Scientist: The target is a LuxR-family two-component transcriptional regulator from Ktedonobacterales, possibly just one domain of it. Where does our 68-residue minibinder sit?

Colleague: On a mostly helical surface, with a hydrophobic stretch bordered by charged side chains and a loop. Every structure and outcome here is a prediction from modeled complexes, not a measurement.

Scientist: Here is the target: MQLIRLFLVDDHRIVREGLASMLATQADMQVVGEASTGDEALARMGEVRPDILLLDLEMPGLDGVSVLERVRTDLPSIRTIILTAYGSDQRILDAVRAGAHGYLLKGAGLDEVLHAVRVVAAGGSLLEPAVTERLLGSMEQLLRSGSIAEMLTERERMILTYMAQGFSNKMIGQELHLAERTVKFHTTILFQKLQASNRAQAVAKALQERLIPFAPPSPP

And the starting binder: SMTPAERAREIQERIADYLLELRELLKNPGSTREAKRANLMELKEYFEDVGMYPHARRVQGLIDRYLN

Modelled complex:
């Protein structure tokens, strides 16, 4: 039986040991090395020469995308599966572009991890249609937020930013050199554009649609 | 010649390239509606070219809903 030789890279010892323990139960797999940093991984992989690298993207020091780029250049026979607790859409795309052959969240079940290892070892790739759909969903979010942002004038955006900081219409008027009744006029239009019935809803909608930066509450 | 696995990987890399470009375009406040539409049309056409028709329809829906 030809063993699939695995190298594990994750800075969380308990996660790495748990994964190694699970993989060791498989008759067709062998964990041949482990590392807790990208630099340690690169130093060892040239000698160990695994078939598959299981790699956490979120590490201190040399990050996982940089490890992928080095492996693609220096050790192109090694295939890489990403395991991460959190995958931002950007980091997923960066990892695929850098040469990752598969992508899994750390909450994936054992069967899913084993399936990915076997598919990638056989020369396949596991960027599933569901991952593509997730990425398209995030693009839709950006499109929707941009459409809402286009409806707002620069003045309305400035007013909304001060509202989120807790400024009253009077205080907003002082900051923008506008009469309070002029601010009220703009807030009425702003609420209509945001489909908000009150100030709290307007601010909540603005944060949800990323029309203003999210920040911890800062009382006036 | 390319194996089916190598072809599948090349397709996934091209999709990632399109999505990276699209993400940067959509995050850029200076980008125009026309540039967004053109980029999404290129992605849709690529999905059609590689036989990923449900994803192509998904992209057309985004164009119709937000950019037309």
């Amino acid at each position: 039986m030809q063993l699939i030789r695995l190298f594990l890279v994750d800075d969380h010892r308990i996660v790495r040991e748990g994964l190694a323990s699970m993989l060791a139960t498989q008759a067709d797999m062998q964990v041949v090395g482990e590392a807790s940093t990208g630099d340690e991984a690169l130093a060892r992989m040239g000698e160990v020469r695994p078939d598959i690298l299981l790699l956490d993207l979120e590490m201190p020091g040399l990050d996982g995308v940089s490890v992928l780029e080095r492996v693609r250049t220096d050790l192109p026979s090694i295939r890489t599966i990403i395991l991460t607790a959190y995958g931002s859409d950007q980091r997923i795309l960066d990892a695929v572009r850098a040469g990752a052959h598969g992508y899994l969240l750390k909450g994936a079940g054992l069967d899913e991890v084993l399936h990915a290892v076997r598919v990638v070892a056989a020369g396949g790739s596991l960027l599933e249609p569901a991952v593509t759909e997730r990425l398209l969903g995030s693009m839709e979010q950006l499109l929707r937020s941009g459409s809402i942002a286009e409806m707002l004038t620069e003045r309305e955006r400035m007013i909304l930013t001060y509202m989120a900081q807790g400024f009253s219409n009077k205080m907003i008027g002082q900051e923008l050199h506008l009469a309070e009744r002029t601010v009220k006029f703009h807030t009425t239009i702003l609420f209509q554009k945001l489909q908000a019935s009150n100030r709290a809803q307007a601010v909540a909608k603005a944060l949800q649609e990323r029309l203003i930066p999210f920040a911890p509450p800062s009382p006036p | 010649s390319m194996t089916p696995a190598e072809r599948a990987r090349e397709i996934q890399e091209r999709i990632a390239d399109y999505l990276l470009e699209l993400r940067e375009l959509l995050k850029n406040p200076g980008s125009t509606r026309e540039a967004k539409r053109a980029n999404l049309m290129e992605l849709k056409e690529y999905f059609e070219d590689v036989g990923m028709y449900p994803h192509a329809r998904r992209v057309q829906g985004l164009i119709d809903r937000y950019l037309n």

How do they meet?

Colleague: Binder helix 1 runs from the target's S125 loop past V96 and L93 to M139. Helix 3 lies along target L136, E140 and L143, and helix 2 adds a few contacts. Every residue we name above 68 is the target's. Each round modifies the template, meaning the best design so far, and is compared with it.

Scientist: What does L20A/H55F do in the first round?

Colleague: It ranks about the same, so the template stays. In helix 1, alanine keeps L20's contact with target R97 but cannot reach L93. In helix 3, phenylalanine covers P129, T132 and L136 as histidine does, and adds E133. A loss and a gain may be cancelling.

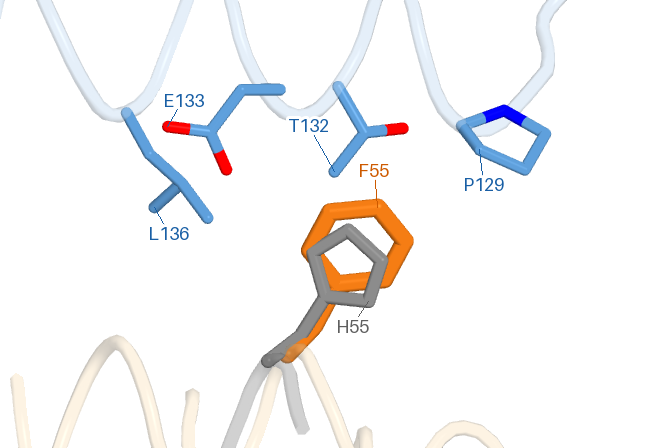
H55F beside target P129, T132, E133 and L136, with the old side chain gray, the new one orange and target residues blue. Dashes in these pictures mark polar contacts in a single prediction; some don't hold up in repeat predictions, and the text doesn't count them.

Scientist: And D17Q/D49E/H55F?

Colleague: These are predicted to be tolerated, with no real gain, and none is kept. Neutral Q17 gives up the salt bridge to target R97, position 49 stays off the interface, and F55 again adds E133. That salt bridge looks dispensable, at least in this company.

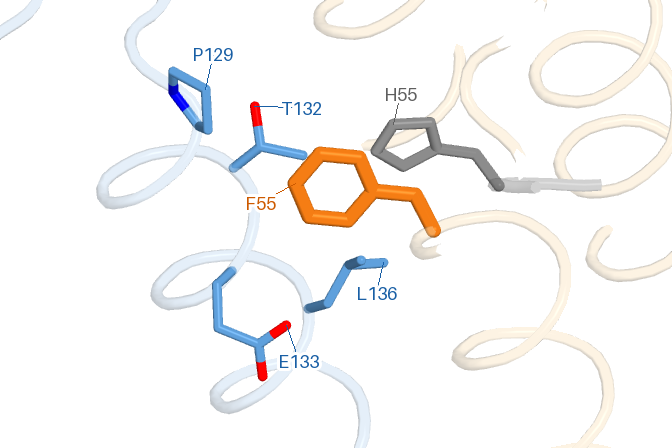
H55F with target P129, T132, E133 and L136.

Scientist: What about D17A/L22A/F47N?

Colleague: That ranks worse. The R97 bridge goes again, A22 only grazes target M139 where leucine rests against it, and N47 in helix 2 loses phenylalanine's contact with T132. Since the previous round tolerates losing the bridge, I suspect the two missing hydrophobic side chains.

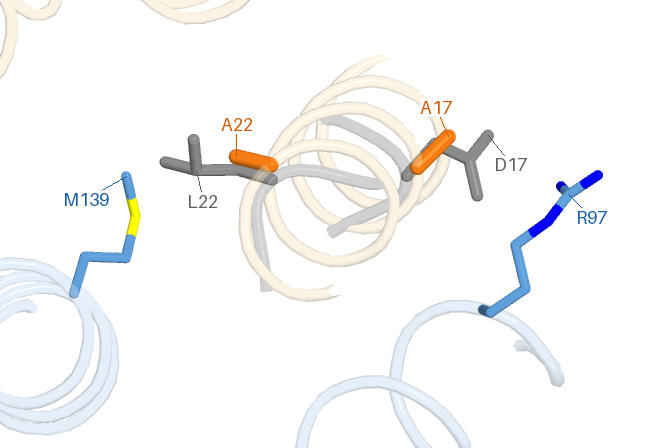
L22A and D17A near target R97 and M139.

Scientist: How does A8N/R23Y/H55F fare?

Colleague: It ranks far better and becomes the template. Where A8 makes no lasting contact, asparagine hydrogen-bonds to the backbone of target S125. Y23 trades arginine's hydrogen bond to Q90 for a place against L93 and L142, keeping M139, a nonpolar setting that suits a ring. Binder R9 also shifts from G99 toward G123. F55 brings no net gain in its earlier combinations, so N8 and Y23 are the likelier contributors, though neither is isolated.

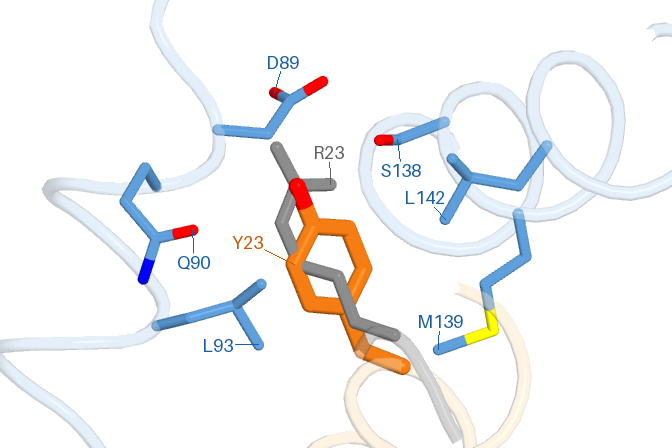
R23Y among target Q90, L93, M139 and L142.

Scientist: Suppose we then make Y23R/Y66F?

Colleague: The pair is predicted to be very damaging. R23 regains target Q90 but leaves L93 and L142. F66, near the end of helix 3, keeps tyrosine's packing but has no hydroxyl to bond with E140. The N8 hydrogen bond disappears too. This fits a preference for tyrosine at 23, although the missing hydroxyl could share the blame.

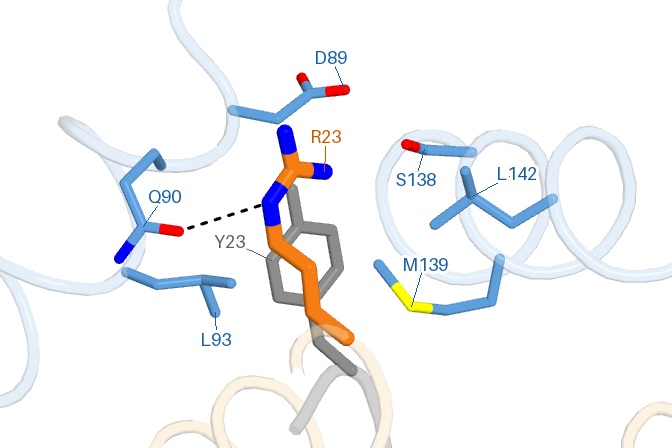
Y23R among target Q90, L93, M139 and L142.

Scientist: What happens with K36R/N39L in helix 2?

Colleague: The design ranks better, and both swaps join the template. K36 only brushes target L143 and E150, and neither R36 nor L39 holds a contact. Elsewhere, binder I15 gains L127, and L19 is seen against T132 and L135. Leucine favors helices more than asparagine does, so the binder may be better organized, but direct contacts don't explain the gain.

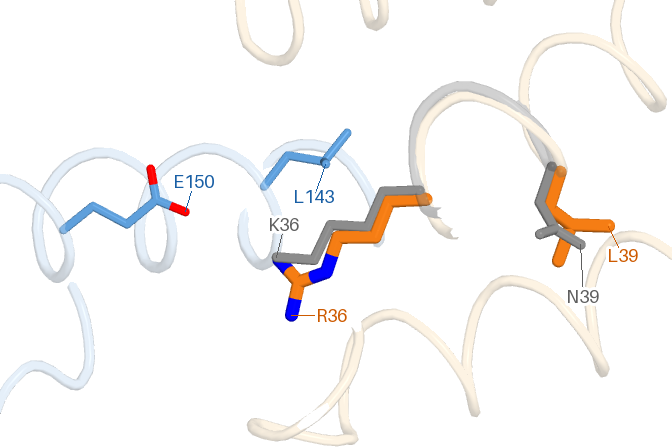
K36R and N39L with target L143 and E150.

Scientist: And K27D/L40N/Y66K?

Colleague: It ranks far worse, and the complex cannot be placed reliably. In the template, K27 leans on target L142, L40 on L143, and Y66 on E140, L143 and R144. Short polar groups and a lysine plausibly cover those leucines poorly, but there are no trustworthy new contacts to inspect.

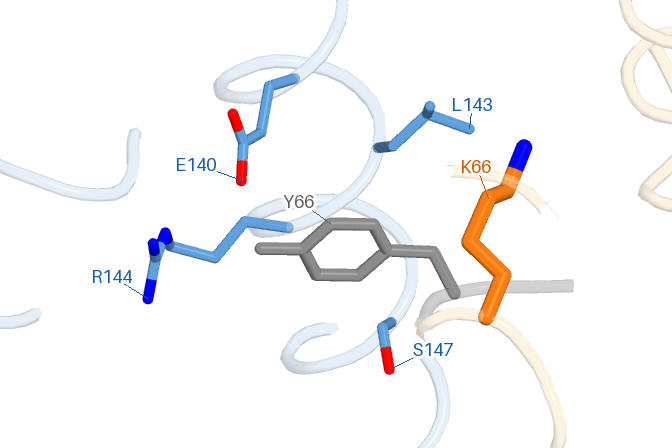
Y66K, with the variant laid onto the earlier design's pose, beside target E140, L143, R144 and S147.

Scientist: Where does E13L/R58Q land?

Colleague: Far worse than the template. Position 13 in helix 1 is marginal either way, skimming target S125 before and V96 after. R58 in helix 3 forms salt bridges with E133 and E140, whereas uncharged glutamine only touches L136. Losing the positive charge between two acids is the likelier cause.

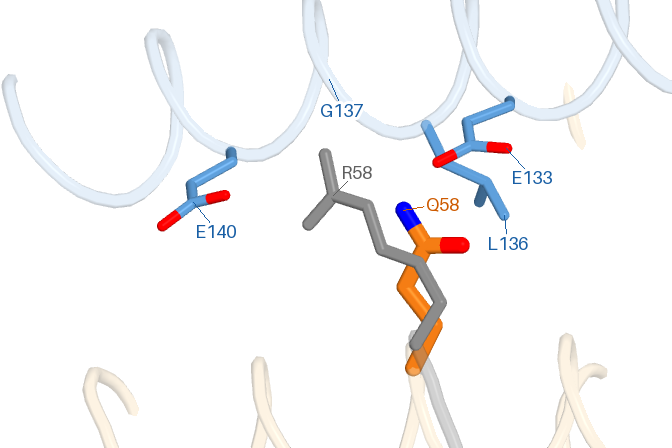
R58Q near target E133, L136 and E140.

Scientist: What comes of L26F/F55L/L62M?

Colleague: The set is predicted to be damaging. F26 meets the same target M139, L142 and L143 as leucine. M62 in helix 3 adds L136 and M139, but L55 loses the ring's contacts with P129 and L136. Binder I15 and A16 also slip off L127 and V96. Extra reach at one position apparently cannot offset a looser fit elsewhere.

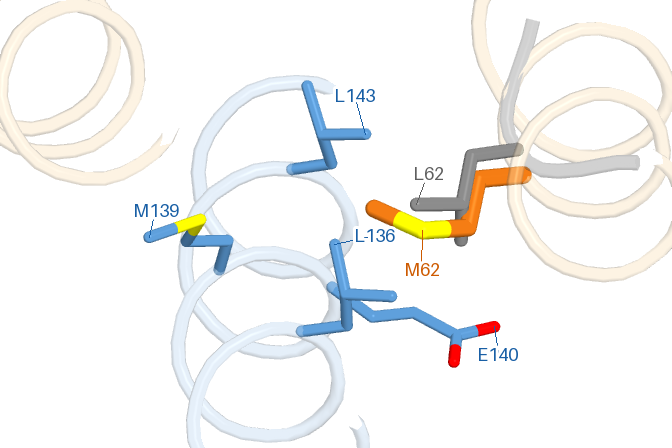
L62M with target L136, M139, E140 and L143.

Scientist: How about E13M/L19Q/F55Y?

Colleague: This one ranks far worse, and the binder shifts position. L19, midway along helix 1, nestles among target T132, L135, L136 and M139. Glutamine instead hydrogen-bonds to S138 and touches M139 and L142. M13 reaches R72 and G99, Y55 loses P129 and E133, and N8 lets go of the loop. A polar amide probably suits leucine's greasy niche poorly.

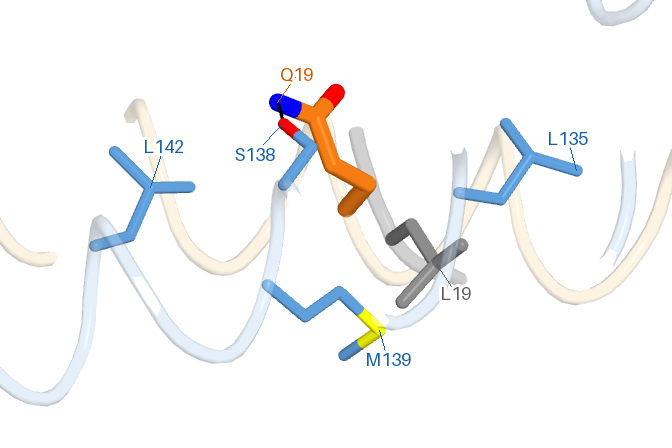
L19Q, with the old binder laid onto the new pose, near target L135, S138, M139 and L142.

Scientist: And L19F/L26M?

Colleague: Strongly damaging, by the prediction. F19 keeps target L135 and L136 and reaches L93, but loses T132 and M139. M26 retains leucine's partners, while binder N8 and R9 lose contacts with the loop. Both swaps are hydrophobic, which suggests that shape matters too, probably at 19.

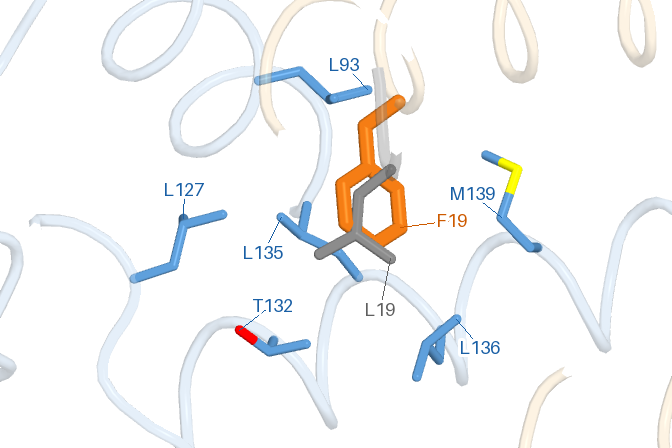
L19F among target L93, T132, L135, L136 and M139.

Scientist: What does R9H/L22F/R58W give?

Colleague: A design that ranks far worse. R9 lies along target G124 and S125, despite the like charge of R79 nearby, whereas H9 sits against H101. F22 adds L143 to M139. W58 covers E133 and L136 but cannot form salt bridges, and N8's hydrogen bond is gone. The added aromatic surface does not seem to replace those interactions.

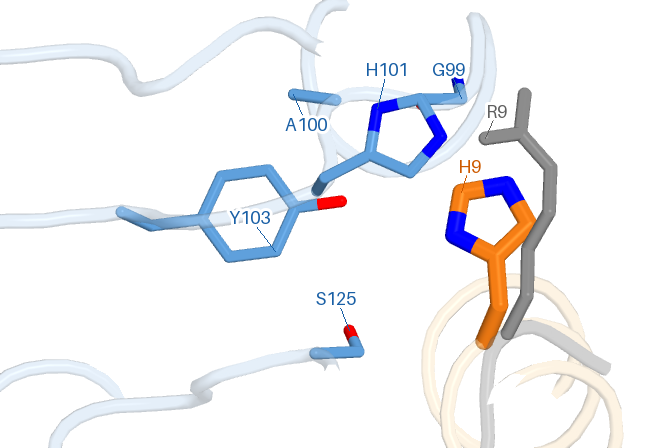
R9H, with the old binder laid onto the new pose, near target G99, H101 and S125.

Scientist: And R9L/R58N?

Colleague: Again the prediction is heavily damaging. L9 hardly reaches target S125, N8 loses its bond, and N58 touches L136 without engaging either acid. Leucine removes the potential repulsion with R79, to no net benefit. Every replacement of R58 so far loses the salt bridges and ranks far worse, though always alongside other swaps.

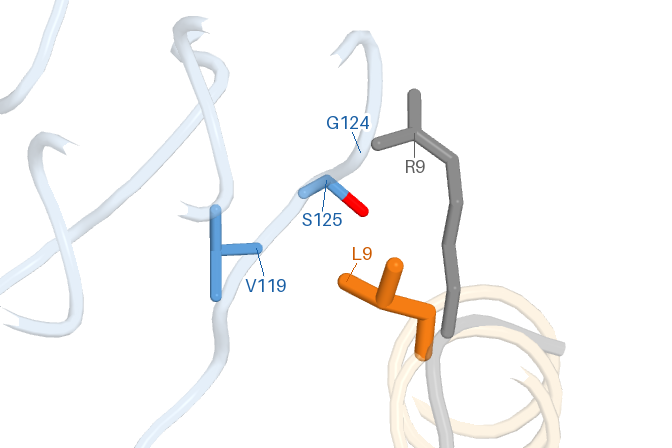
R9L, with the old binder laid onto the new pose, near target V119, G124 and S125.

Scientist: What is the outcome for D17Y/Y66W?

Colleague: It is predicted to be tolerated, ranking level with the template, which stays. Position 17 now only skims target V96, with either side chain. W66 preserves tyrosine's packing and its hydrogen bond to E140, loses the bond to R144, and adds contact with S147. An aromatic that can donate a hydrogen bond seems sufficient here.

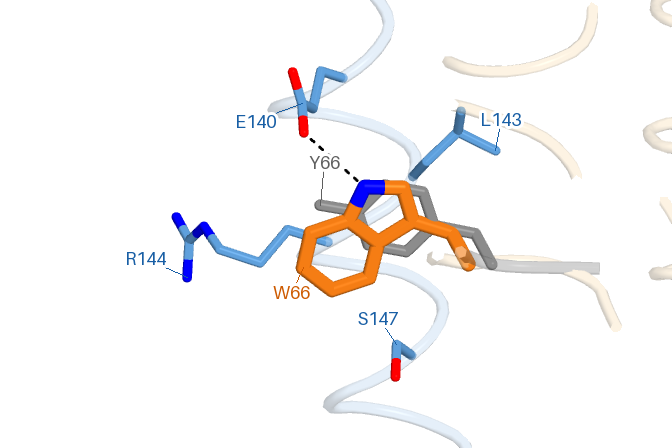
Y66W with target E140, L143, R144 and S147.

Scientist: How does N8Y/E13Q do?

Colleague: It ranks far worse. Y8 lies against target V119 and L126 but forfeits the hydrogen bond to the S125 backbone, while Q13 stays as peripheral as glutamate. Binder I15, A16 and L20 lose L127, V96 and L93, respectively. The bulky ring may be levering helix 1 away.

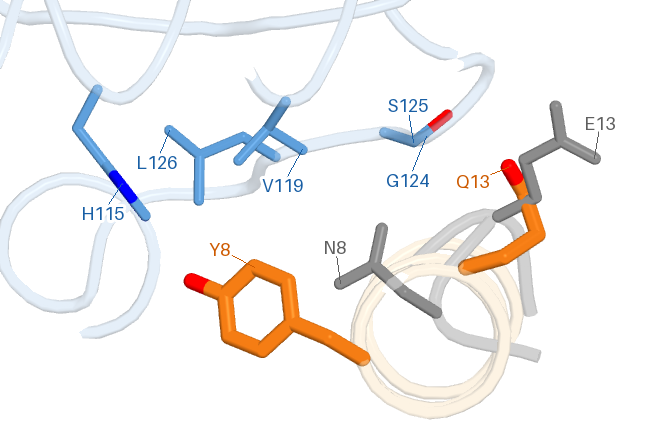
N8Y and E13Q near target V119, S125 and L126.

Scientist: And A5G/A16V, both in helix 1?

Colleague: They are predicted to be severely damaging. A5 lightly brushes target A122, G123 and G124, and glycine only G124. V16 still meets V96, but binder I15 loses L127, and L19 loses T132 and L136. Branched valine may crowd a close approach, and both replacements favor helices less than alanine does.

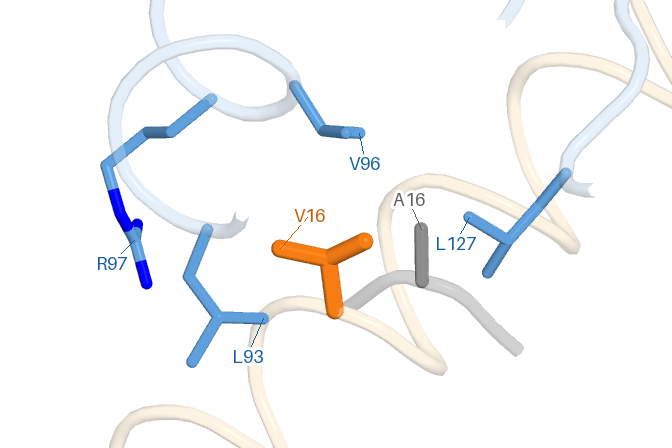
A16V among target L93, V96, R97 and L127.

Scientist: What about N8S/L26V?

Colleague: That pair ranks far worse. Serine is polar but apparently too short to reproduce asparagine's bond to target S125. V26 keeps L142 and L143 yet falls short of M139, which binder L19 also loses. Either shortening could be responsible.

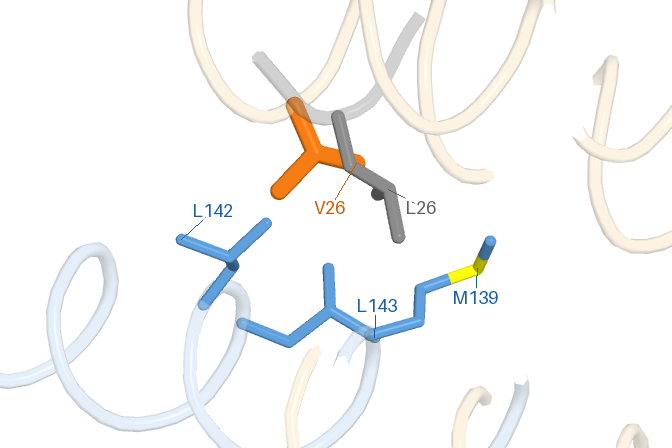
L26V beside target M139, L142 and L143.

Scientist: So which design is best overall?

Colleague: The round six template, carrying A8N/R23Y/K36R/N39L/H55F. It ranks far better than the start, with a confidently predicted interface: SMTPAERNREIQERIADYLLELYELLKNPGSTREARRALLMELKEYFEDVGMYPFARRVQGLIDRYLN

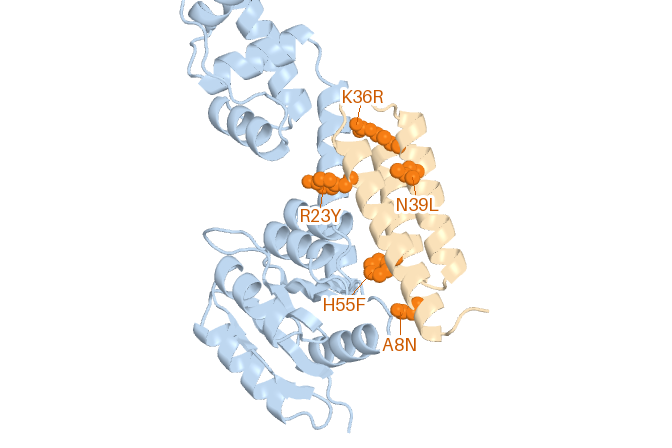
The final complex, with the target pale blue, the binder pale orange and side chains that differ from the start as orange spheres.

Scientist: What does this target want from a binder?

Colleague: With the caution that the swaps all come in groups, the predictions favor a closely fitted hydrophobic center. That means binder L19 among target T132, L135, L136 and M139; Y23 against L93, M139 and L142; and L22, L26 and L40 around M139 and L143. Small A16 suits the approach to V96, and F55 fits beside P129.

At the edges, they favor N8 bonding to the target's S125 backbone with R9 alongside, positive R58 between E133 and E140, and tyrosine or tryptophan at 66 bonding to E140. Position 17 looks permissive, and R36 with L39 seems to help indirectly.

They disfavor a polar or bulkier residue at 19, removing the charge at 58, replacing N8 with a ring or a shorter side chain, and trimming the hydrophobic cover over the target's M139 and L143.